# Refining a minibinder against a Verrucomicrobium response regulator

The target was a response regulator from Verrucomicrobium, or possibly one domain of it.

Target sequence: MKPVTPKDSLRIFIVEDHEAILKMLSGYLRARGHTVVSACDIGNARQSFPGGQWDLLICDKHLPDGDGWELLLEPTQVPEPPYRVAMSGAATDRDVETALIDGCHHLPKPFGIEQIDAIVKAATHRRAGLACGIPRSENV

The starting design was a minibinder of 63 residues.

Starting sequence: QSVADLAEQHMAALFLPNMNITEEAVDREGRRIARENLTDPEDREEFVRIFRRLWREFRAAWQ

Predicted structure:
């Protein structure tokens, strides 16, 4: 497994309360050379998330203090919002439709390296497009 | 850095790329990593136990 170059390193924020899943995901992404910060619930996420510039936000739906996808759907006040991923274990068709309508990438559990690498690639591409002044569209 | 922290770091990096490996391969990899990073035989044994336990926990969470 080979780390990305510094220019391709992303700043990634993950909200997930399942310790093993969070460790596994964070560990993989850090080993690839990305910066990862995490929170285990919505409250801690709201304290940590606004203090940084994030390229990628991954939020689980079912958290101890509510529906984590609400963080993904809140309006952002930053000029370059992150690529947003709506993670779930069990999601209804309505849940999936909501994520798609709001421009989030839906990531059902269980997932593999292929899905994570595709997300990272999409987030990297989106960041490069924003830096070049291409009109933002989506992941919106 | 504690033996537990070291085992978690290596297991977290290993798991997603290698989800289908056998427990024997996990043990072999754990012994290799312990040998490369630790000198105390008791720490090496502890590392291998924790490494195997983490693999089982990650596998269970993944189902």

Every structure and binding effect described here was predicted by computation, not measured.

The binder met the target with its first helix, the loop after it, and its third helix. In the first helix, E8 formed a salt bridge with target K23, A12 lay against target G27, and F15 rested on target M24. In the loop, L16 touched the target's M24 and Y28, while P17 reached its Y28 and I113. From the third helix, F58 covered target A20, K23 and M24. W62 sat against target M24, P110 and F111, with a hydrogen bond to the F111 backbone.

Each candidate was built from the best design so far, the current lead, and compared with it. All changes were in the binder.

## Candidate 1: Positions 8 and 12

Once E to L at position 8 and A to L at position 12 were introduced, the predicted interaction was undermined. The candidate could not be placed reliably on the target. Leucine cannot form the salt bridge that E8 made with target K23, and a larger residue at 12 may have crowded the target helix at G27. Either could have been responsible, and the starting design remained the current lead.

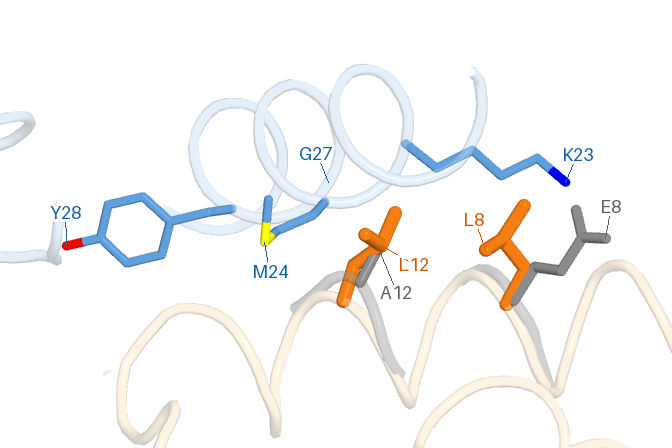
E to L at position 8 and A to L at position 12, overlaid on the earlier pose near target K23, M24, G27 and Y28, with old side chains gray, new ones orange and target residues blue. Only one of the repeated predictions is pictured each time, with dashes for its possible hydrogen bonds; the text counts only contacts that most of the models share.

## Candidate 2: Position 16

The next change was L to N at position 16, and predicted affinity worsened. L16 had extended from the loop onto target M24 and Y28, whereas the asparagine version had no dependable binding mode. A polar amide probably gained too little from this hydrophobic surface to repay the loss of its surrounding water. The change was dropped.

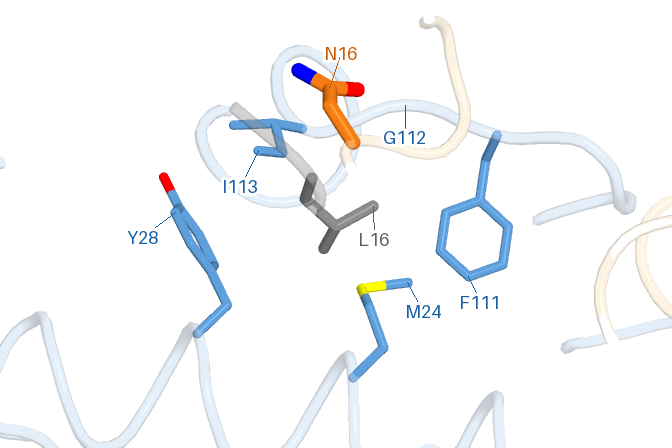
L to N at position 16, with target M24, Y28, F111 and I113.

## Candidate 3: Positions 25 and 62

Compared with the current lead, A to E at position 25 together with W to M at position 62 produced much tighter predicted binding. Binder position 25, in the second helix, had no lasting contact with the target before or after. M62 kept the tryptophan's contacts with target M24, P110 and F111, though not its hydrogen bond. A flexible methionine may have fitted this nonpolar patch more easily than a rigid ring, but neither change was tested alone.

Elsewhere, binder A12 gained contact with target M24 and Y28, and binder A13 with target M1. The E8 salt bridge was lost, as was the contact between binder P17 and target Y28. This candidate became the current lead, carrying both changes forward.

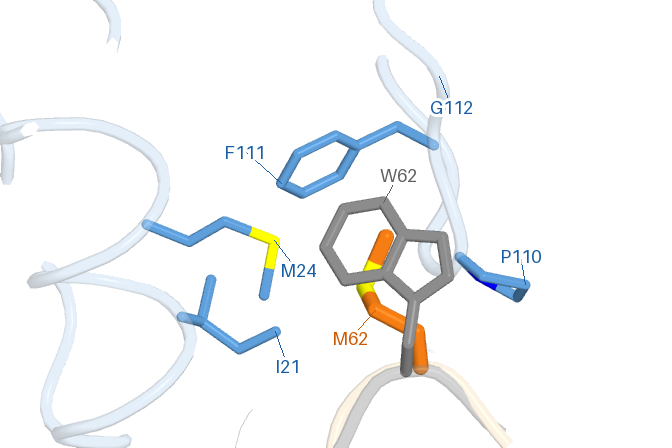
W to M at position 62, with target I21, M24, P110 and F111.

## Candidate 4: Positions 58 and 62

The binder was altered by F to L at position 58 and M to K at position 62, which greatly loosened its modelled grip. No convincing complex emerged. Leucine offered less surface than F58 had spread over target A20, K23 and M24, and lysine brought a charge to the patch that M62 had occupied. The pair could not show how much each mattered, and it was discarded.

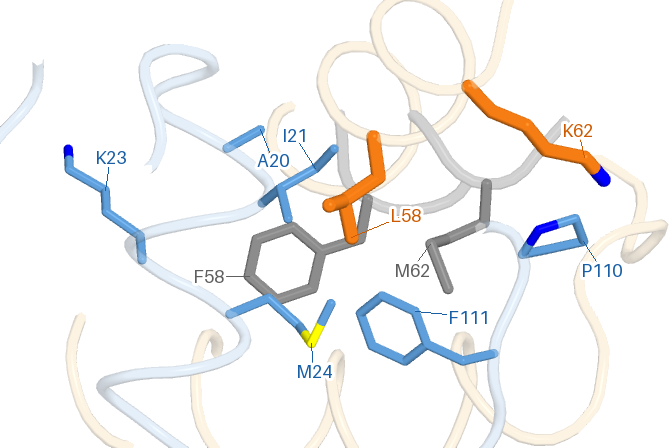
F to L at position 58 and M to K at position 62, with target A20, K23, M24, P110 and F111.

## Candidate 5: Position 62

For the variant with only M to K at position 62, predicted affinity declined sharply. Its position on the target was again uncertain, so lysine was enough to do the damage with F58 intact. Both methionine and lysine are long and flexible, but lysine ends in a charge, which probably suited target M24, P110 and F111 poorly. M62 stayed.

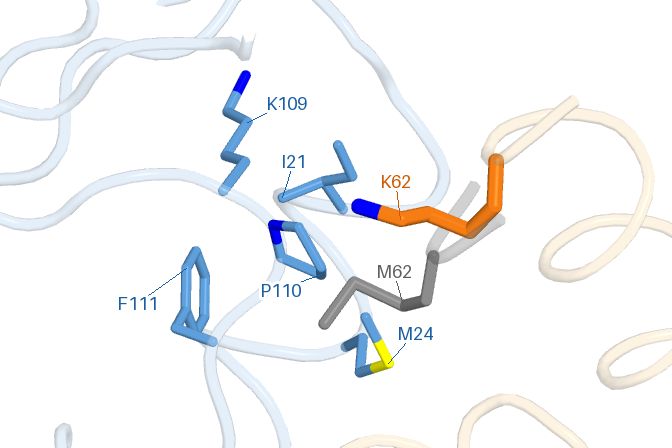
M to K at position 62, with target M24, K109, P110 and F111.

## Candidate 6: Positions 8 and 58

With E to F at position 8 and F to G at position 58, the computed interaction was severely weakened. The model found no trustworthy arrangement of the two proteins. Phenylalanine removed the negative charge beside target K23. Glycine removed the ring that had covered target A20, K23 and M24, and it also tends to destabilize helices. Both were plausible causes, and neither change was kept.

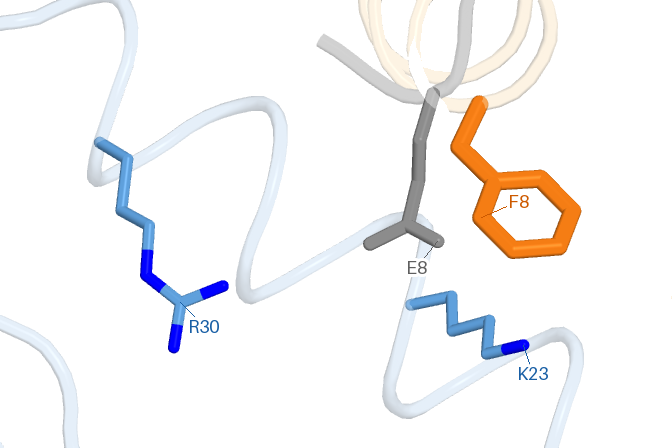
E to F at position 8, with target K23 and R30.

## Candidate 7: Position 16

This candidate carried L to I at position 16, and predicted affinity improved. In the current lead, L16 had touched target M24, Y28 and F111. I16 kept M24 and Y28 but exchanged F111 for target L25 and I113. Isoleucine is similarly hydrophobic but branches closer to the backbone, a shape that apparently fitted better here.

Binder E8 also regained its salt bridge with target K23, and binder P17 returned to target Y28. Binder A12 stopped packing against target M24, G27 and Y28, and instead formed a backbone-to-backbone hydrogen bond with Y28. This design became the current lead.

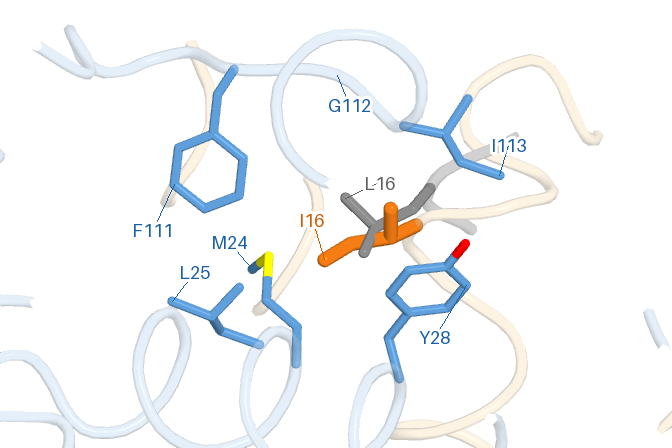
L to I at position 16, with target M24, L25, Y28, F111 and I113.

## Candidate 8: Positions 8 and 9

Relative to the current lead, E to Q at position 8 with Q to R at position 9 gave far looser predicted binding. The candidate had no well-defined place on the target. Glutamine lacked the charge that had paired E8 with target K23, while Q9 had made no regular contact. That suggested position 8 as the cause without proving it. Both changes were set aside.

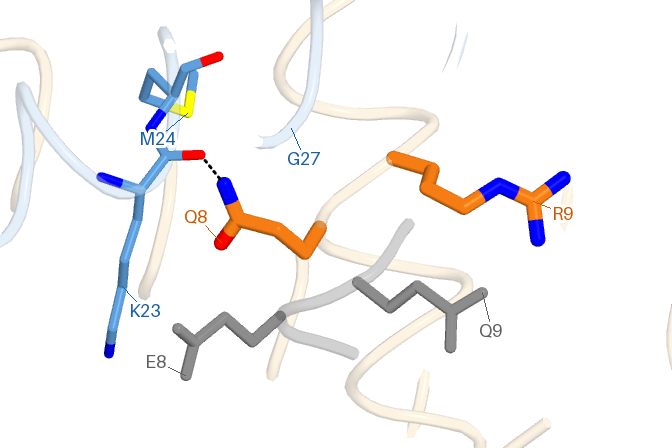
E to Q at position 8 and Q to R at position 9, with target K23, M24 and G27.

## Candidate 9: Positions 5 and 8

Changing D to E at position 5 and E to Q at position 8 loosened the binder's expected hold considerably. No reliable complex was obtained. D5, in the first helix, had not consistently touched the target, and glutamate preserved its charge. The lost pairing with target K23 was the more visible explanation, although position 5 could have contributed. The current lead stood.

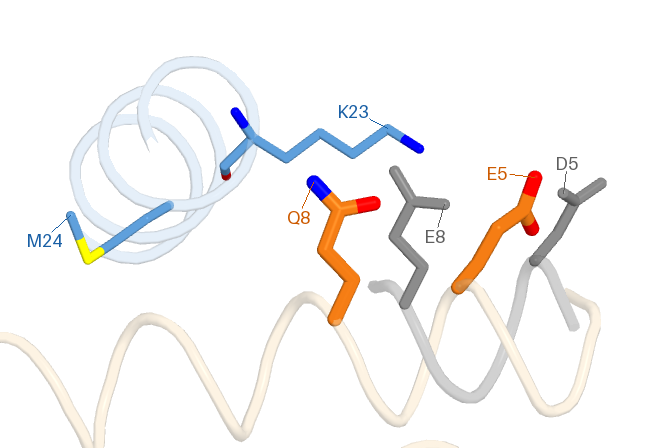
D to E at position 5 and E to Q at position 8, with target K23 and M24.

## Candidate 10: Position 9

For Q to R at position 9 alone, predicted affinity held about steady. Neither side chain settled against the target, so the added charge probably had little to interact with. This pointed further toward position 8 as the problem in candidate 8. The arginine was not adopted.

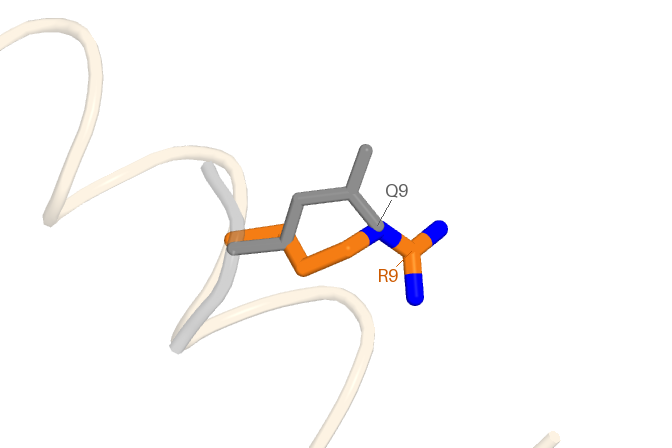
Q to R at position 9, with no target residue close enough to be drawn.

## Candidate 11: Position 13

Once A to V at position 13 was made, the modelled interaction weakened. A13 had only grazed target G27, Y28 and A31, whereas V13 lay against target M1. Binder A12 gained contact with target G27 but lost its hydrogen bond to Y28, and binder I16 lost target L25. Valine is bulkier and less suited to helices than alanine, so it may have nudged this segment out of position. A13 was retained.

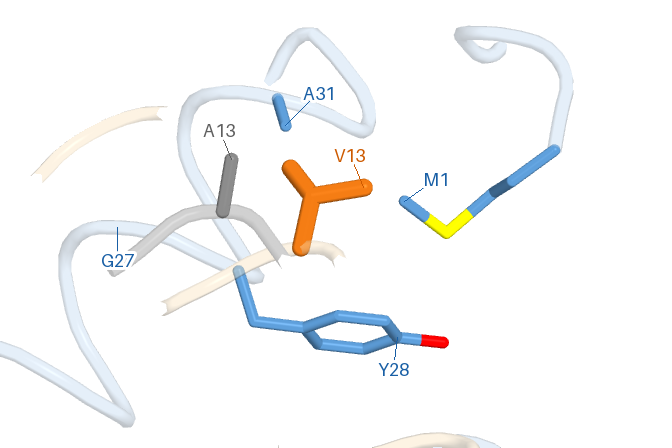
A to V at position 13, with target M1, G27, Y28 and A31.

## Candidate 12: Positions 9 and 13

Here Q to R at position 9 was combined with A to V at position 13, and predicted affinity worsened greatly. R9 still found no steady partner, and V13 only brushed target A31. Binder A12 again traded its hydrogen bond with target Y28 for contact with G27, while binder M19 gained contact with target F111. These contacts did not explain why the pair fared worse than valine alone. It was not carried forward.

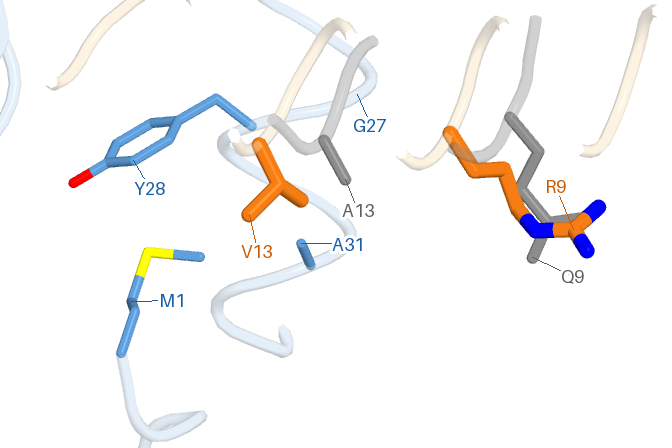
Q to R at position 9 and A to V at position 13, with target M1, G27, Y28 and A31.

## Candidate 13: Position 61

Against the current lead, A to R at position 61 produced much looser computed binding. A61, in the third helix, had lightly touched target H18, A20, I21 and M24, and the arginine version could not be positioned with confidence. A long, charged side chain probably had too little room against this mostly nonpolar surface. Alanine stayed.

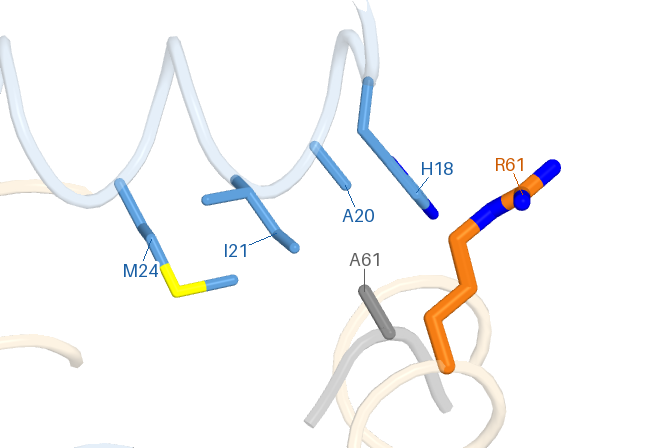
A to R at position 61, overlaid on the earlier pose near target H18, A20, I21 and M24.

## Candidate 14: Position 8

The binder received only E to Q at position 8, and its predicted grip slackened greatly. No credible binding mode remained. Glutamine is nearly the size of glutamate but cannot form a salt bridge with target K23, so charge was the likely requirement. This change alone could have accounted for candidates 8 and 9. E8 was kept.

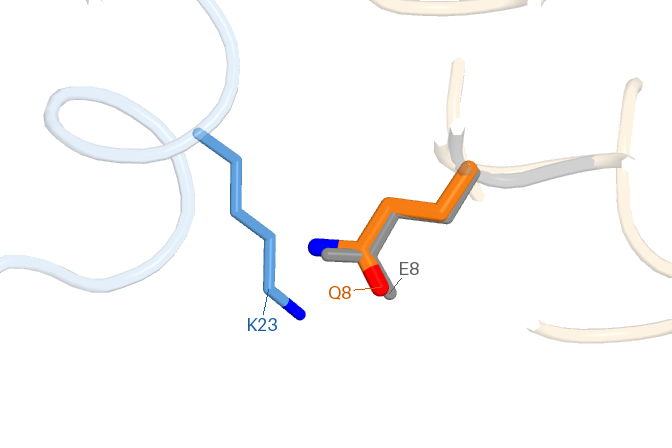
E to Q at position 8, overlaid on the earlier pose beside target K23.

## Candidate 15: Positions 1 and 8

For the variant with Q to P at position 1 and E to Q at position 8, expected affinity fell steeply. Its placement on the target was unresolved. Q1, at the tip of the chain, had made no stable contact, and proline there did not make up for neutralizing the partner of target K23. The current lead was unchanged.

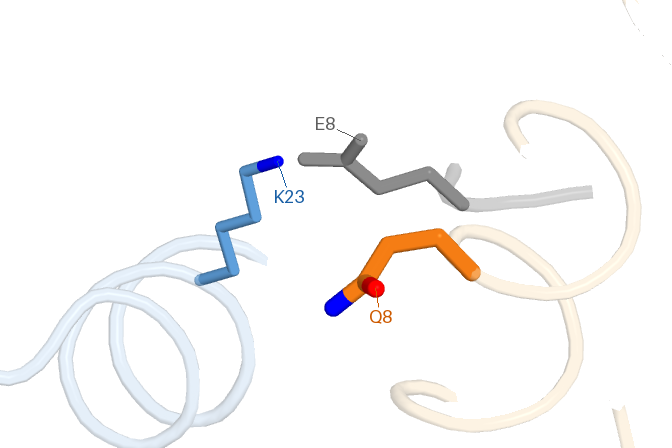
E to Q at position 8, with target K23.

## Candidate 16: Position 5

With D to E at position 5 alone, the predicted interaction was badly undermined. Neither residue made steady contact with the target, yet the backbone hydrogen bond between binder A12 and target Y28 disappeared. An indirect shift of the first helix was possible, but the contacts did not explain so large an effect. D5 was retained.

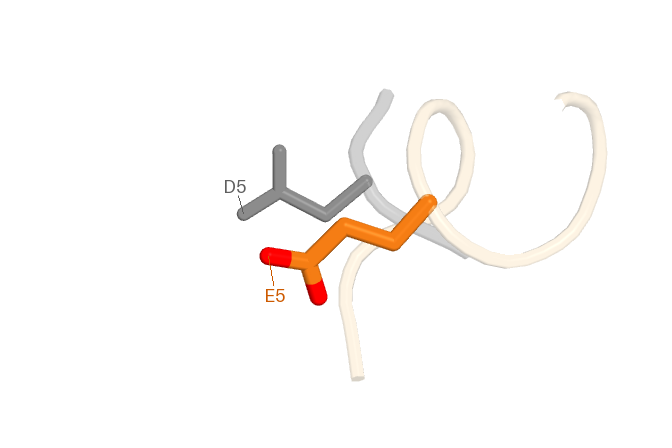
D to E at position 5, with no target residue close enough to be drawn.

## The resulting design

Candidate 7 was the best overall, carrying A to E at position 25, W to M at position 62 and L to I at position 16. It was predicted to bind far better than the starting design, with a confidently modelled interface.

Final sequence: QSVADLAEQHMAALFIPNMNITEEEVDREGRRIARENLTDPEDREEFVRIFRRLWREFRAAMQ

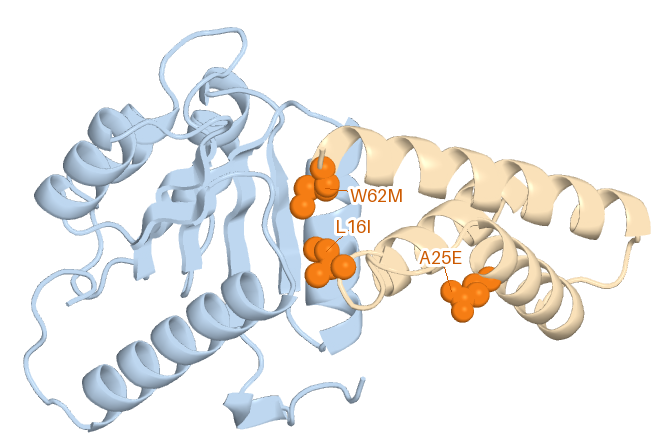
The final complex, with the target pale blue, the binder pale orange and side chains that differ from the start as orange spheres.

## What this target wants from a binder

The predictions favored hydrophobic coverage of target M24 and its surroundings, supplied by binder F15, I16, F58 and M62, with P17 against target Y28 and I113, and M19 against target G112. At position 16, isoleucine was preferred to leucine, and leucine to polar asparagine. Position 62 suited a nonpolar side chain and disfavored lysine, although methionine's advantage over tryptophan was seen only alongside E25. F58 looked worth keeping, but it was never changed alone.

The predictions also favored glutamate at position 8, facing target K23, since every candidate that removed this charge fared worse. Small alanines suited the close approaches at 13 and 61, and probably at 12, whose backbone bonded to target Y28. The main things to avoid were bulk at those positions and polar or charged groups on the hydrophobic patch. Even positions without target contacts called for care: arginine alone was tolerated at 9, but replacing aspartate with glutamate at 5 carried a large predicted cost.